# Reshaping a nanobody interface with a DUF421 protein

The target is a DUF421 domain-containing protein from a Clostridiaceae bacterium, possibly a single domain of it: MNLERDVDRWVLQELVTYYFGLGSENMEFNVSTDHCGNLTIHASGKIPFIDELPLDELRRSLNNGRAAEVELYYGQLAEVQQGEVNLQLLGDLIDWGKVTIANDVLYISVFRNNNL

The starting binder is a nanobody: EVQLVESGGGVVQPGGSLRLSCAASGSTSGLVLMAWYRQAPGKQRELVALIYSDGLTLSADSVKGRFTISRVNAKDTVYLQMNSLRPEDTALYYCYMDTMRGGIEREYWGQGTLVTVSS

Backbone model:
Amino acid sequence: MNLERDVDRWVLQELVTYYFGLGSENMEFNVSTDHCGNLTIHASGKIPFIDELPLDELRRSLNNGRAAEVELYYGQLAEVQQGEVNLQLLGDLIDWGKVTIANDVLYISVFRNNNL
Amino acid sequence: EVQLVESGGGVVQPGGSLRLSCAASGSTSGLVLMAWYRQAPGKQRELVALIYSDGLTLSADSVKGRFTISRVNAKDTVYLQMNSLRPEDTALYYCYMDTMRGGIEREYWGQGTLVTVSS
């Protein structure tokens, strides 16, 4: 089993869970890898009550630093299937995340370097 | 340090076209995205269009089909082609750049270029 592809899938799963947890409708996810295998995901979705979203906490969680130990154990923990995302876990799997808001749409882009 | 210099603003009649450009000076390593924002008098600054470093673009619903953002590879210059301009597009247009290096995010704003759509 290719661990990097498993982690890439887990990053997408956490983003999808996050948007569902916010009650988002009309979600879009663009997933790509470059020729070096690095992962980029661009997510967007309309968020009800977007003005109440804790943006500073979201930005910090996505940029709190990647943790290789979490990557090793993530598959053993199984996905959290309770409709709630752990932003700390998402941040542990990525190198950085960018949050942009336009009107009621939340844009999140995440990057994971798989070429270390 | 990065500086953004916009150009291309002006006065145009409804239905006309303009092309804005924004040149970045300085190092742009770690580029995440470049974007255009606009601010009309009495309104909040709003996103018009953005382009991520991998080339994916997004546009606000109000300008879809009329405005196109693009970036020249190997140069950190971004363009906004504005077609079928309307009076409600009148605003000060700002170039924006976001970079991430070593876990440190930096945001840069231009001074703005005025676009006026009037007969």
């Amino acid at each position: 089993m290719n661990l990097e592809r498993d982690v890439d899938r887990w990053v997408l799963q956490e983003l999808v869970t996050y948007y569902f947890g916010l009650g988002s409708e009309n979600m879009e996810f663009n997933v790509s890898t470059d020729h070096c295998g690095n992962l980029t995901i661009h997510a967007s979705g309309k968020i009800p009550f977007i003005d109440e979203l804790p943006l500073d906490e979201l930005r910090r969680s996505l940029n709190n630093g990647r943790a290789a130990e979490v990557e090793l154990y993530y598959g053993q923990l199984a996905e959290v299937q309770q409709g709630e995302v752990n932003l700390q876990l998402l941040g542990d799997l990525i190198d950085w995340g960018k949050v942009t808001i336009a009107n009621d749409v939340l844009y999140i882009s995440v990057f994971r370097n798989n070429n270390l | 340090e990065v500086q953004l210099v916009e150009s291309g603003g002006g006065v145009v009649q409804p239905g006309g076209s303009l092309r804005l450009s924004c040149a970045a000076s300085g190092s742009t390593s770690g580029l995440v995205l470049m974007a255009w924002y606009r601010q009309a008098p009495g309104k909040q600054r709003e996103l018009v269009a953005l382009i991520y470093s991998d080339g994916l673009t997004l546009s606000a619903d109000s300008v879809k089909g009329r405005f196109t953002i693009s970036r020249v590879n190997a140069k950190d210059t971004v363009y906004l082609q504005m077609n079928s301009l309307r009076p409600e597009d009148t605003a000060l247009y700002y170039c924006y750049m976001d970079t991430m290096r070593g876990g440190i995010e930096r945001e840069y704003w231009g001074q703005g270029t005025l676009v006026t759509v009037s007969s």

The site lies mostly on the target's strands. The binder's CDR2 loop meets target Asn30, His42, Tyr107 and Ser109, while CDR1 and CDR3 gather around target Trp96 and Lys98. Residues are numbered sequentially along each chain, not by an antibody scheme.

All structures and binding effects here are computed, not measured. Each variant is built on and compared with the current lead, the best design so far.

## CDR2 and CDR3 across the strands

The first variant combines Leu56Tyr in CDR2 with Asp98Gly in CDR3. Leu56 rests against target Asn30 and His42, and Asp98 forms a salt bridge with target Lys98. The pair is expected to help and becomes the current lead. Tyr56 keeps both partners, while Gly98 gives up the bridge. Binder Leu47 and Leu50 now reach target Tyr107, and binder Met100 reaches target Lys98. Closer packing may outweigh the lost charge pair, though neither swap can be credited alone.

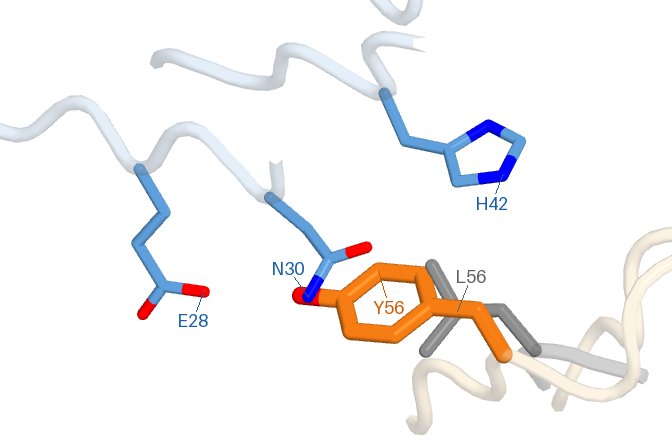
Leu56Tyr beside target Glu28, Asn30 and His42, with the old side chain gray, the new one orange and target residues blue. These views use one predicted model apiece and draw its polar contacts as dashes; the description keeps to bonds found in a majority of the models.

Next come Tyr52Arg, at a CDR2 ring lying against target His42 and Ser109, and Gly103His, at a CDR3 residue that grazes target Asn63. They are expected to hurt badly. No reliable binding arrangement emerges, so contacts cannot explain the loss, but a charged, flexible arginine may be a poor substitute for a flat ring.

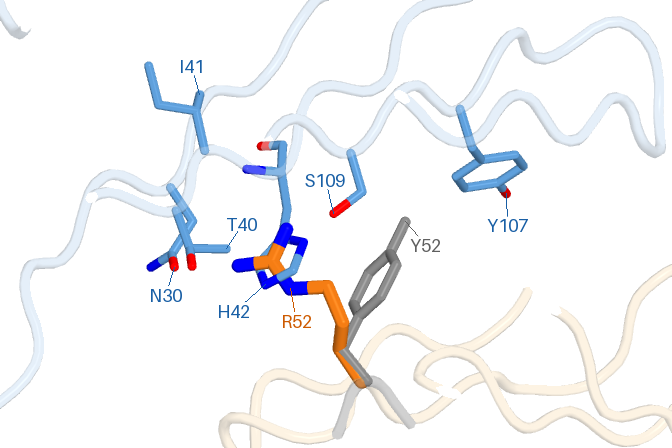
Tyr52Arg overlaid on the lead's pose, near target His42, Tyr107 and Ser109.

Leu50Asp alters a CDR2 contact with target Tyr107, and Tyr96Met removes a CDR3 hydrogen bond to target Lys98. This variant is expected to hurt greatly. Neither new residue holds a steady contact, and the binder shifts. Its Asp54 gains a hydrogen bond to target Ser32, but its Leu47 leaves target Ala102 and Tyr107, and its Val32 leaves target Lys98. Placing a charge in a hydrophobic patch is one plausible cause.

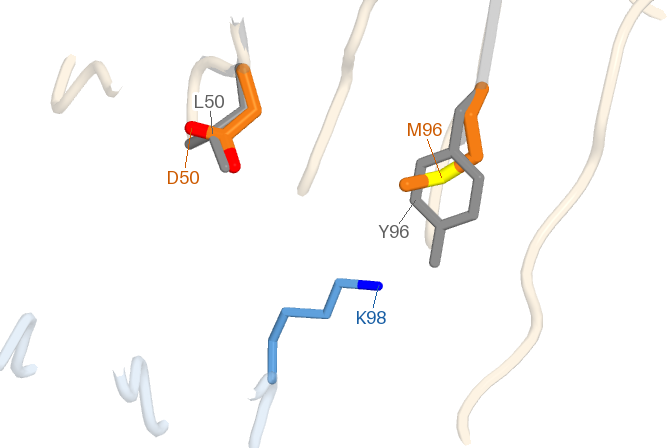
Tyr96Met and Leu50Asp with target Lys98, the old binder overlaid on the new pose.

Tyr52Thr and Gly103Tyr revisit the ring by target His42 and Ser109 and the glycine near target Asn63. Together they are expected to hurt severely, and the binder cannot be placed with confidence. Both variants at these positions remove one ring and add another, so either lost packing at 52 or crowding at 103 could be responsible.

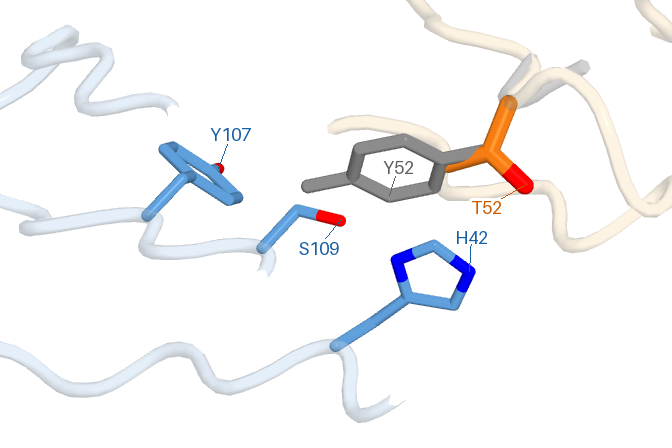
Tyr52Thr overlaid on the lead's pose, near target His42, Tyr107 and Ser109.

Leu50Met changes the contact with target Tyr107, while Glu107Gln neutralizes a CDR3 partner of target Lys98. Little change is expected, and the lead stays. Met50 touches target Thr100 as well as Tyr107, and binder Tyr52 hydrogen-bonds to target Ser109, but Gln107 finds no steady partner. These gains may offset the lost salt bridge.

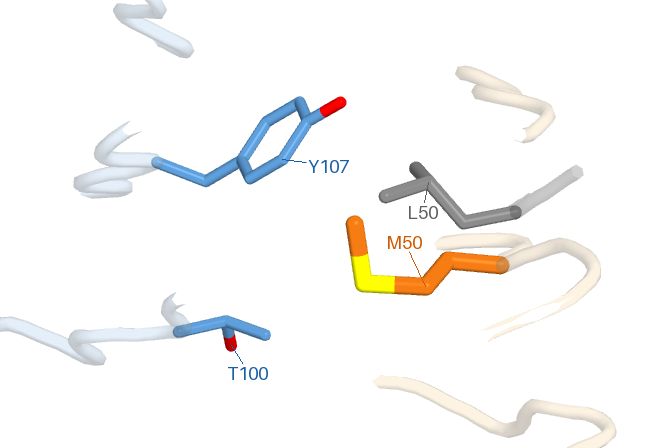
Leu50Met beside target Thr100 and Tyr107.

## Around target Trp96 and Lys98

Asp54Tyr replaces a CDR2 residue hydrogen-bonded to target His42, and Met100Leu changes a CDR3 residue lying against target Trp96 and Lys98. The combination is expected to hurt heavily and yields no dependable model of the complex. Leucine is the milder change chemically, which casts suspicion on the bulky tyrosine without proving it responsible.

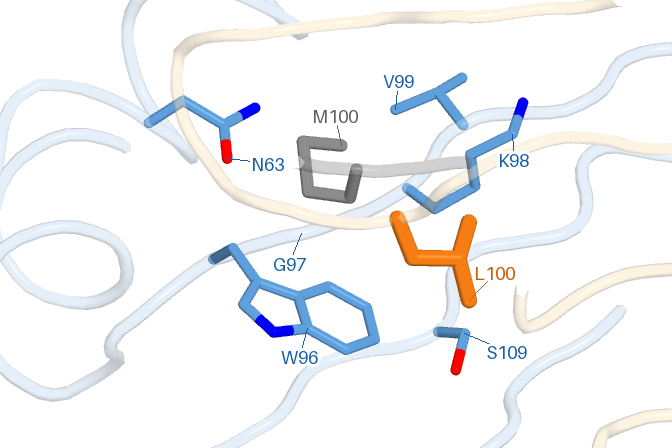
Met100Leu overlaid on the lead's pose, near target Trp96, Gly97 and Lys98.

Met100Val shortens that same side chain over target Trp96 and Lys98, and Gly103Asp adds an acid near target Asn63. This pair is expected to hurt. Binder Val100 keeps both partners and Asp103 settles against target Asn63, so the contacts offer no clear explanation.

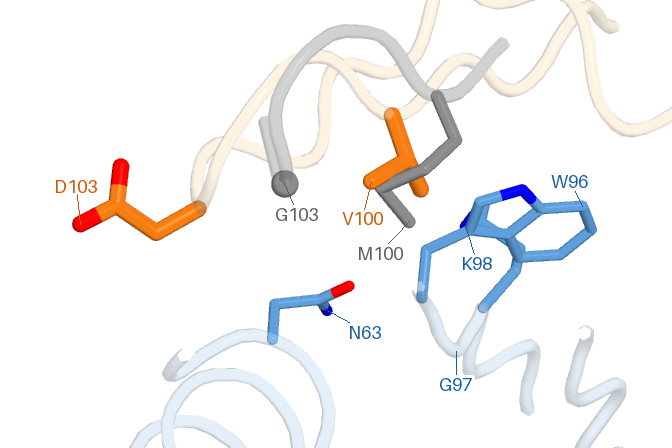
Met100Val and Gly103Asp near target Asn63, Trp96 and Lys98.

Met100Val now appears with Glu105Asp. In the lead, CDR3's Glu105 forms salt bridges with target Arg59 and Lys98 and a hydrogen bond to the backbone of target Val99. The variant is expected to help, and both swaps carry forward. Asp105 retains those bonds and also nestles against Arg59, while Val100 keeps methionine's partners.

Elsewhere, the binder's framework Tyr37 reaches target Ala102, its Tyr52 bonds to target Ser109, and its Tyr96 bonds to target Thr100, although its Glu107 loses target Lys98. The shorter acid may draw the loop closer. Since both variants contain Val100, their difference points to a benefit from Asp105, a cost from Asp103, or both.

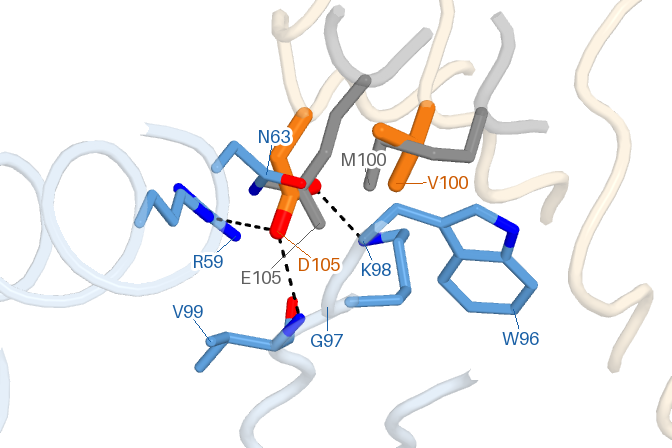
Glu105Asp and Met100Val near target Arg59, Trp96, Lys98 and Val99.

Leu33Ile reshapes a CDR1 contact with target Lys98, and Tyr96Phe removes the hydroxyl that bonds to target Lys98 and Thr100. These are expected to make little difference, so neither is kept. Ile33 still touches Lys98, Phe96 still lies against Thr100, and binder Glu107 regains its bridge to Lys98. The hydroxyl seems dispensable in this setting.

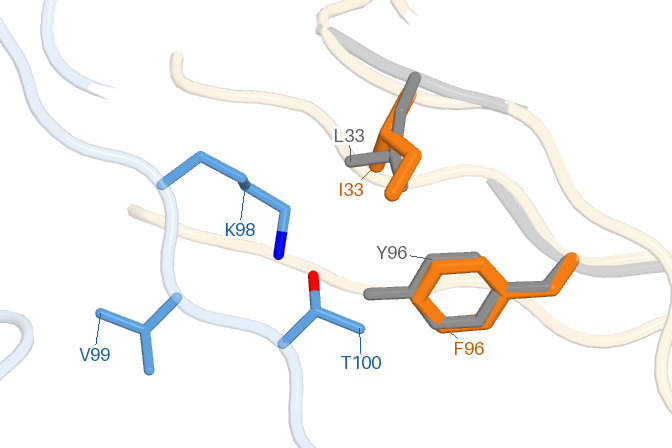
Tyr96Phe and Leu33Ile beside target Lys98, Val99 and Thr100.

Tyr56Gln removes the ring against target Asn30 and His42, while Glu107Met removes a salt bridge to target Arg59. They are expected to hurt considerably, leaving no trustworthy pose. Neutral glutamine at binder position 107 was tolerated in an earlier lead, so lost packing at 56 may contribute, but the cause is unresolved.

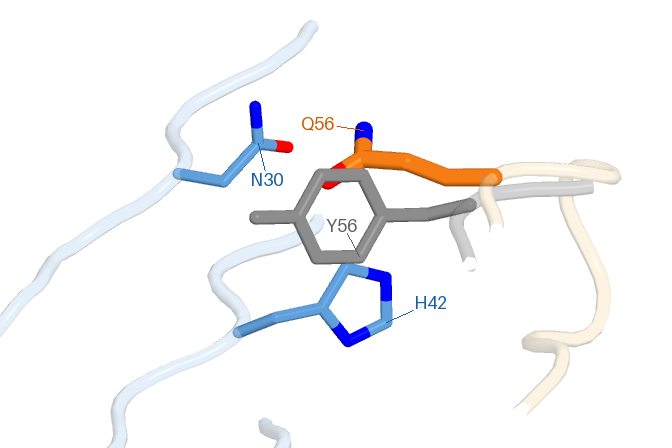
Tyr56Gln overlaid on the lead's pose, near target Asn30 and His42.

Val32Leu enlarges a CDR1 contact with target Trp96 and Lys98, and Asp105Gly removes the acid engaging target Arg59, Lys98 and Val99. This variant is expected to hurt sharply. The binder docks differently, with Leu32 against target Trp96 and Phe111 and Gly105 only brushing Trp96. Asp105's polar bonds probably help fix the orientation.

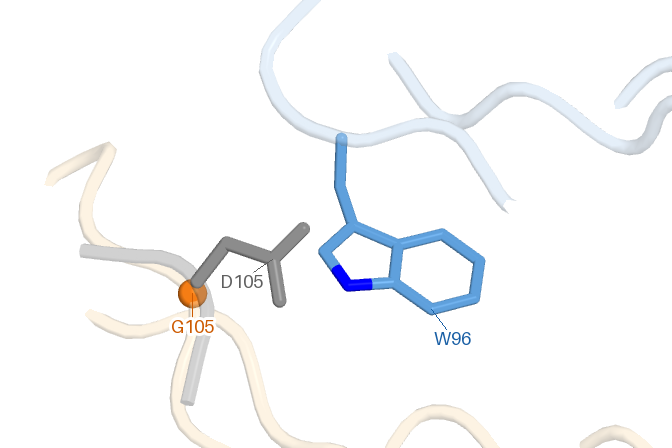
Asp105Gly near target Trp96, the old binder overlaid on the new pose.

Ser53Thr changes a CDR2 residue with no steady target contact, and Glu107Asp shortens the acid paired with target Arg59. The two are expected to help, and they become part of the current lead. Thr53 still has no steady partner, but binder Asp107 bridges both Arg59 and Lys98 on the target. That shared charge pairing is the likelier reason, although threonine could affect loop shape.

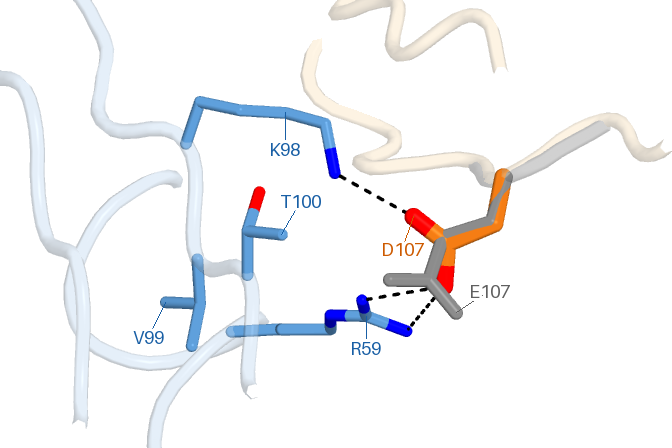
Glu107Asp near target Arg59, Lys98, Val99 and Thr100.

## The His42 side and the CDR3 loop

Tyr56Leu restores the original residue against target Asn30 and His42, and Leu58His alters a CDR2 contact with target Tyr107. The expected effect is about neutral, and the lead is unchanged. Leu56 keeps both partners, while His58 merely skims target Glu28 and Ser44. Binder Tyr52 loses target Ser109 and binder Leu47 gains target Ala102, so the changes may balance.

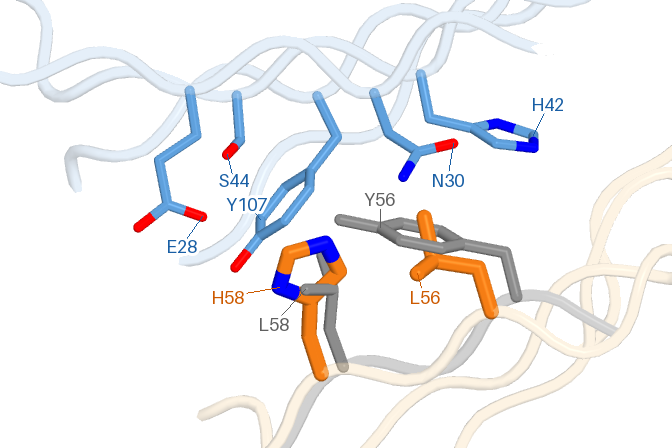
Tyr56Leu and Leu58His among target Glu28, Asn30, His42, Ser44 and Tyr107.

The same Tyr56Leu swap is then paired with Thr57Ile, at a CDR2 position without a steady target contact. This is expected neither to help nor to hurt, and is not retained. Ile57 gains no lasting partner, and binder Tyr52 again loses target Ser109. Leucine appears to cover target Asn30 and His42 adequately.

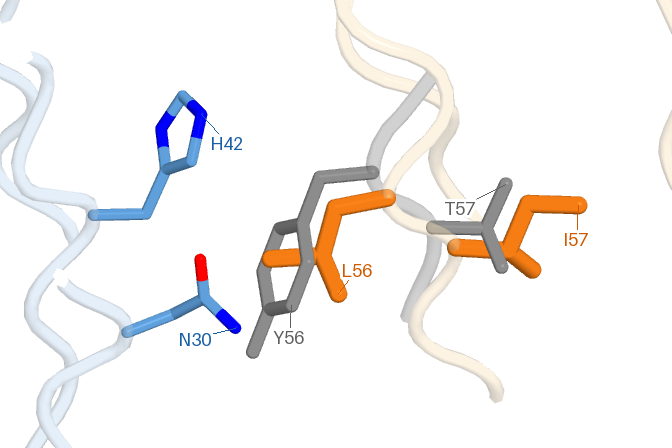
Tyr56Leu and Thr57Ile near target Asn30 and His42.

Leu58Trp enlarges the residue against target Tyr107, while Asp105Leu makes the partner of target Arg59, Lys98 and Val99 hydrophobic. The pair is expected to hurt badly. In a different pose, Trp58 meets target Asn63 and Leu105 only grazes target Tyr107 and Ser109. Both variants lacking an acid at 105 dock differently, supporting an anchoring role, though each carries another swap.

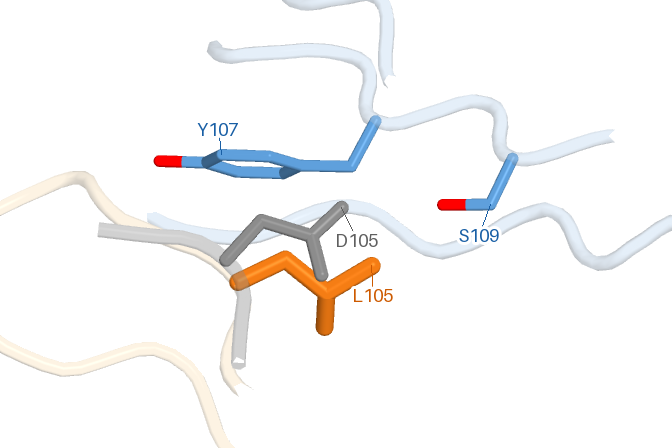
Asp105Leu near target Tyr107 and Ser109, the old binder overlaid on the new pose.

Tyr56Leu, beside target Asn30 and His42, also comes with Gly103Thr, near target Asn63. No real change is expected, so the lead stands. Leu56 holds its partners, Thr103 rests against Asn63, and binder Tyr52 once more loses target Ser109. Position 103 apparently has room for a small neutral side chain.

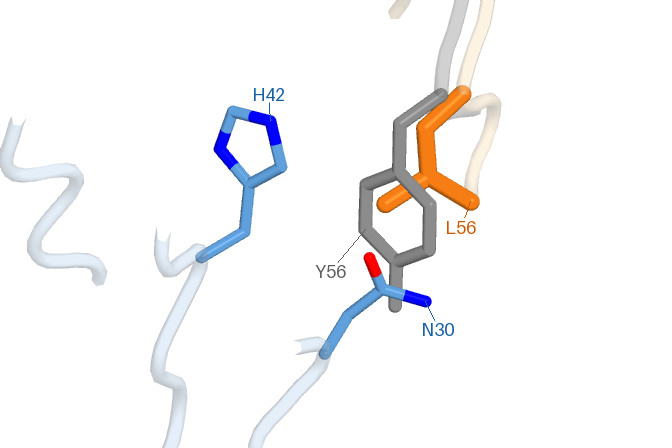
Tyr56Leu beside target Asn30 and His42.

Asp54Gln lengthens and neutralizes the partner of target His42, and Val100Thr adds a hydroxyl against target Trp96 and Lys98. These swaps are expected to hurt greatly. Gln54 keeps the hydrogen bond but loses the packing, binder Thr100 keeps valine's contacts, and binder Tyr52 loses target Ser109. That last loss was tolerated before, so a poorer fit at His42 or added polarity beside Trp96 seems more likely.

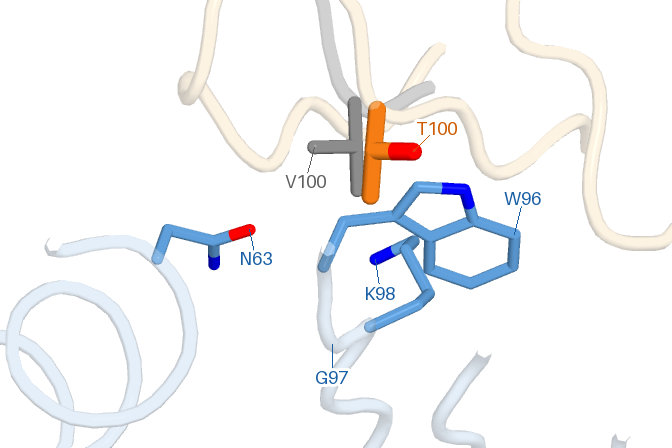
Val100Thr near target Asn63, Trp96, Gly97 and Lys98.

## The whole interface

The best design carries Ser53Thr, Leu56Tyr, Asp98Gly, Met100Val, Glu105Asp and Glu107Asp: EVQLVESGGGVVQPGGSLRLSCAASGSTSGLVLMAWYRQAPGKQRELVALIYTDGYTLSADSVKGRFTISRVNAKDTVYLQMNSLRPEDTALYYCYMGTVRGGIDRDYWGQGTLVTVSS

It is predicted to bind far better than the starting nanobody, with a confidently modelled interface.

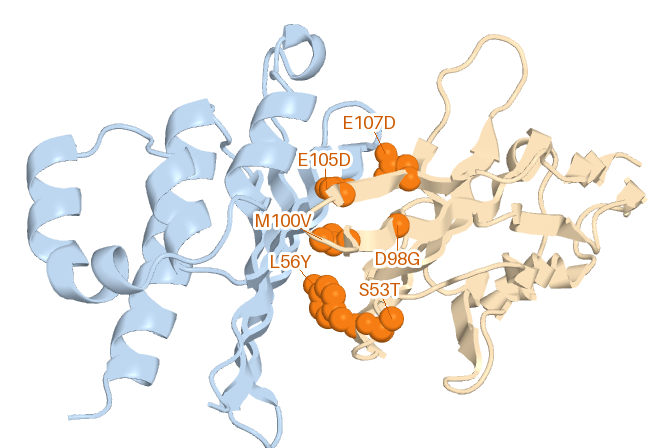
The final complex, with the target pale blue, the binder pale orange and side chains that differ from the start as orange spheres.

Because swaps came in pairs, individual preferences remain inferences. The predictions favor short acids at binder positions 105 and 107, facing target Arg59 and Lys98, with 105 also bonding to the target's Val99 backbone. They favor nonpolar binder residues at 32, 33 and 100 around target Trp96 and Lys98, and an aromatic ring at binder position 96 against target Thr100.

In CDR2, the predictions favor keeping Tyr52 and Asp54 against target His42, tyrosine or leucine at 56, and leucine or methionine at 50 against target Tyr107. They argue against removing the acid at binder position 105, replacing Tyr52 or Asp54, introducing charge at 50, or putting a bulky or acidic side chain at 103.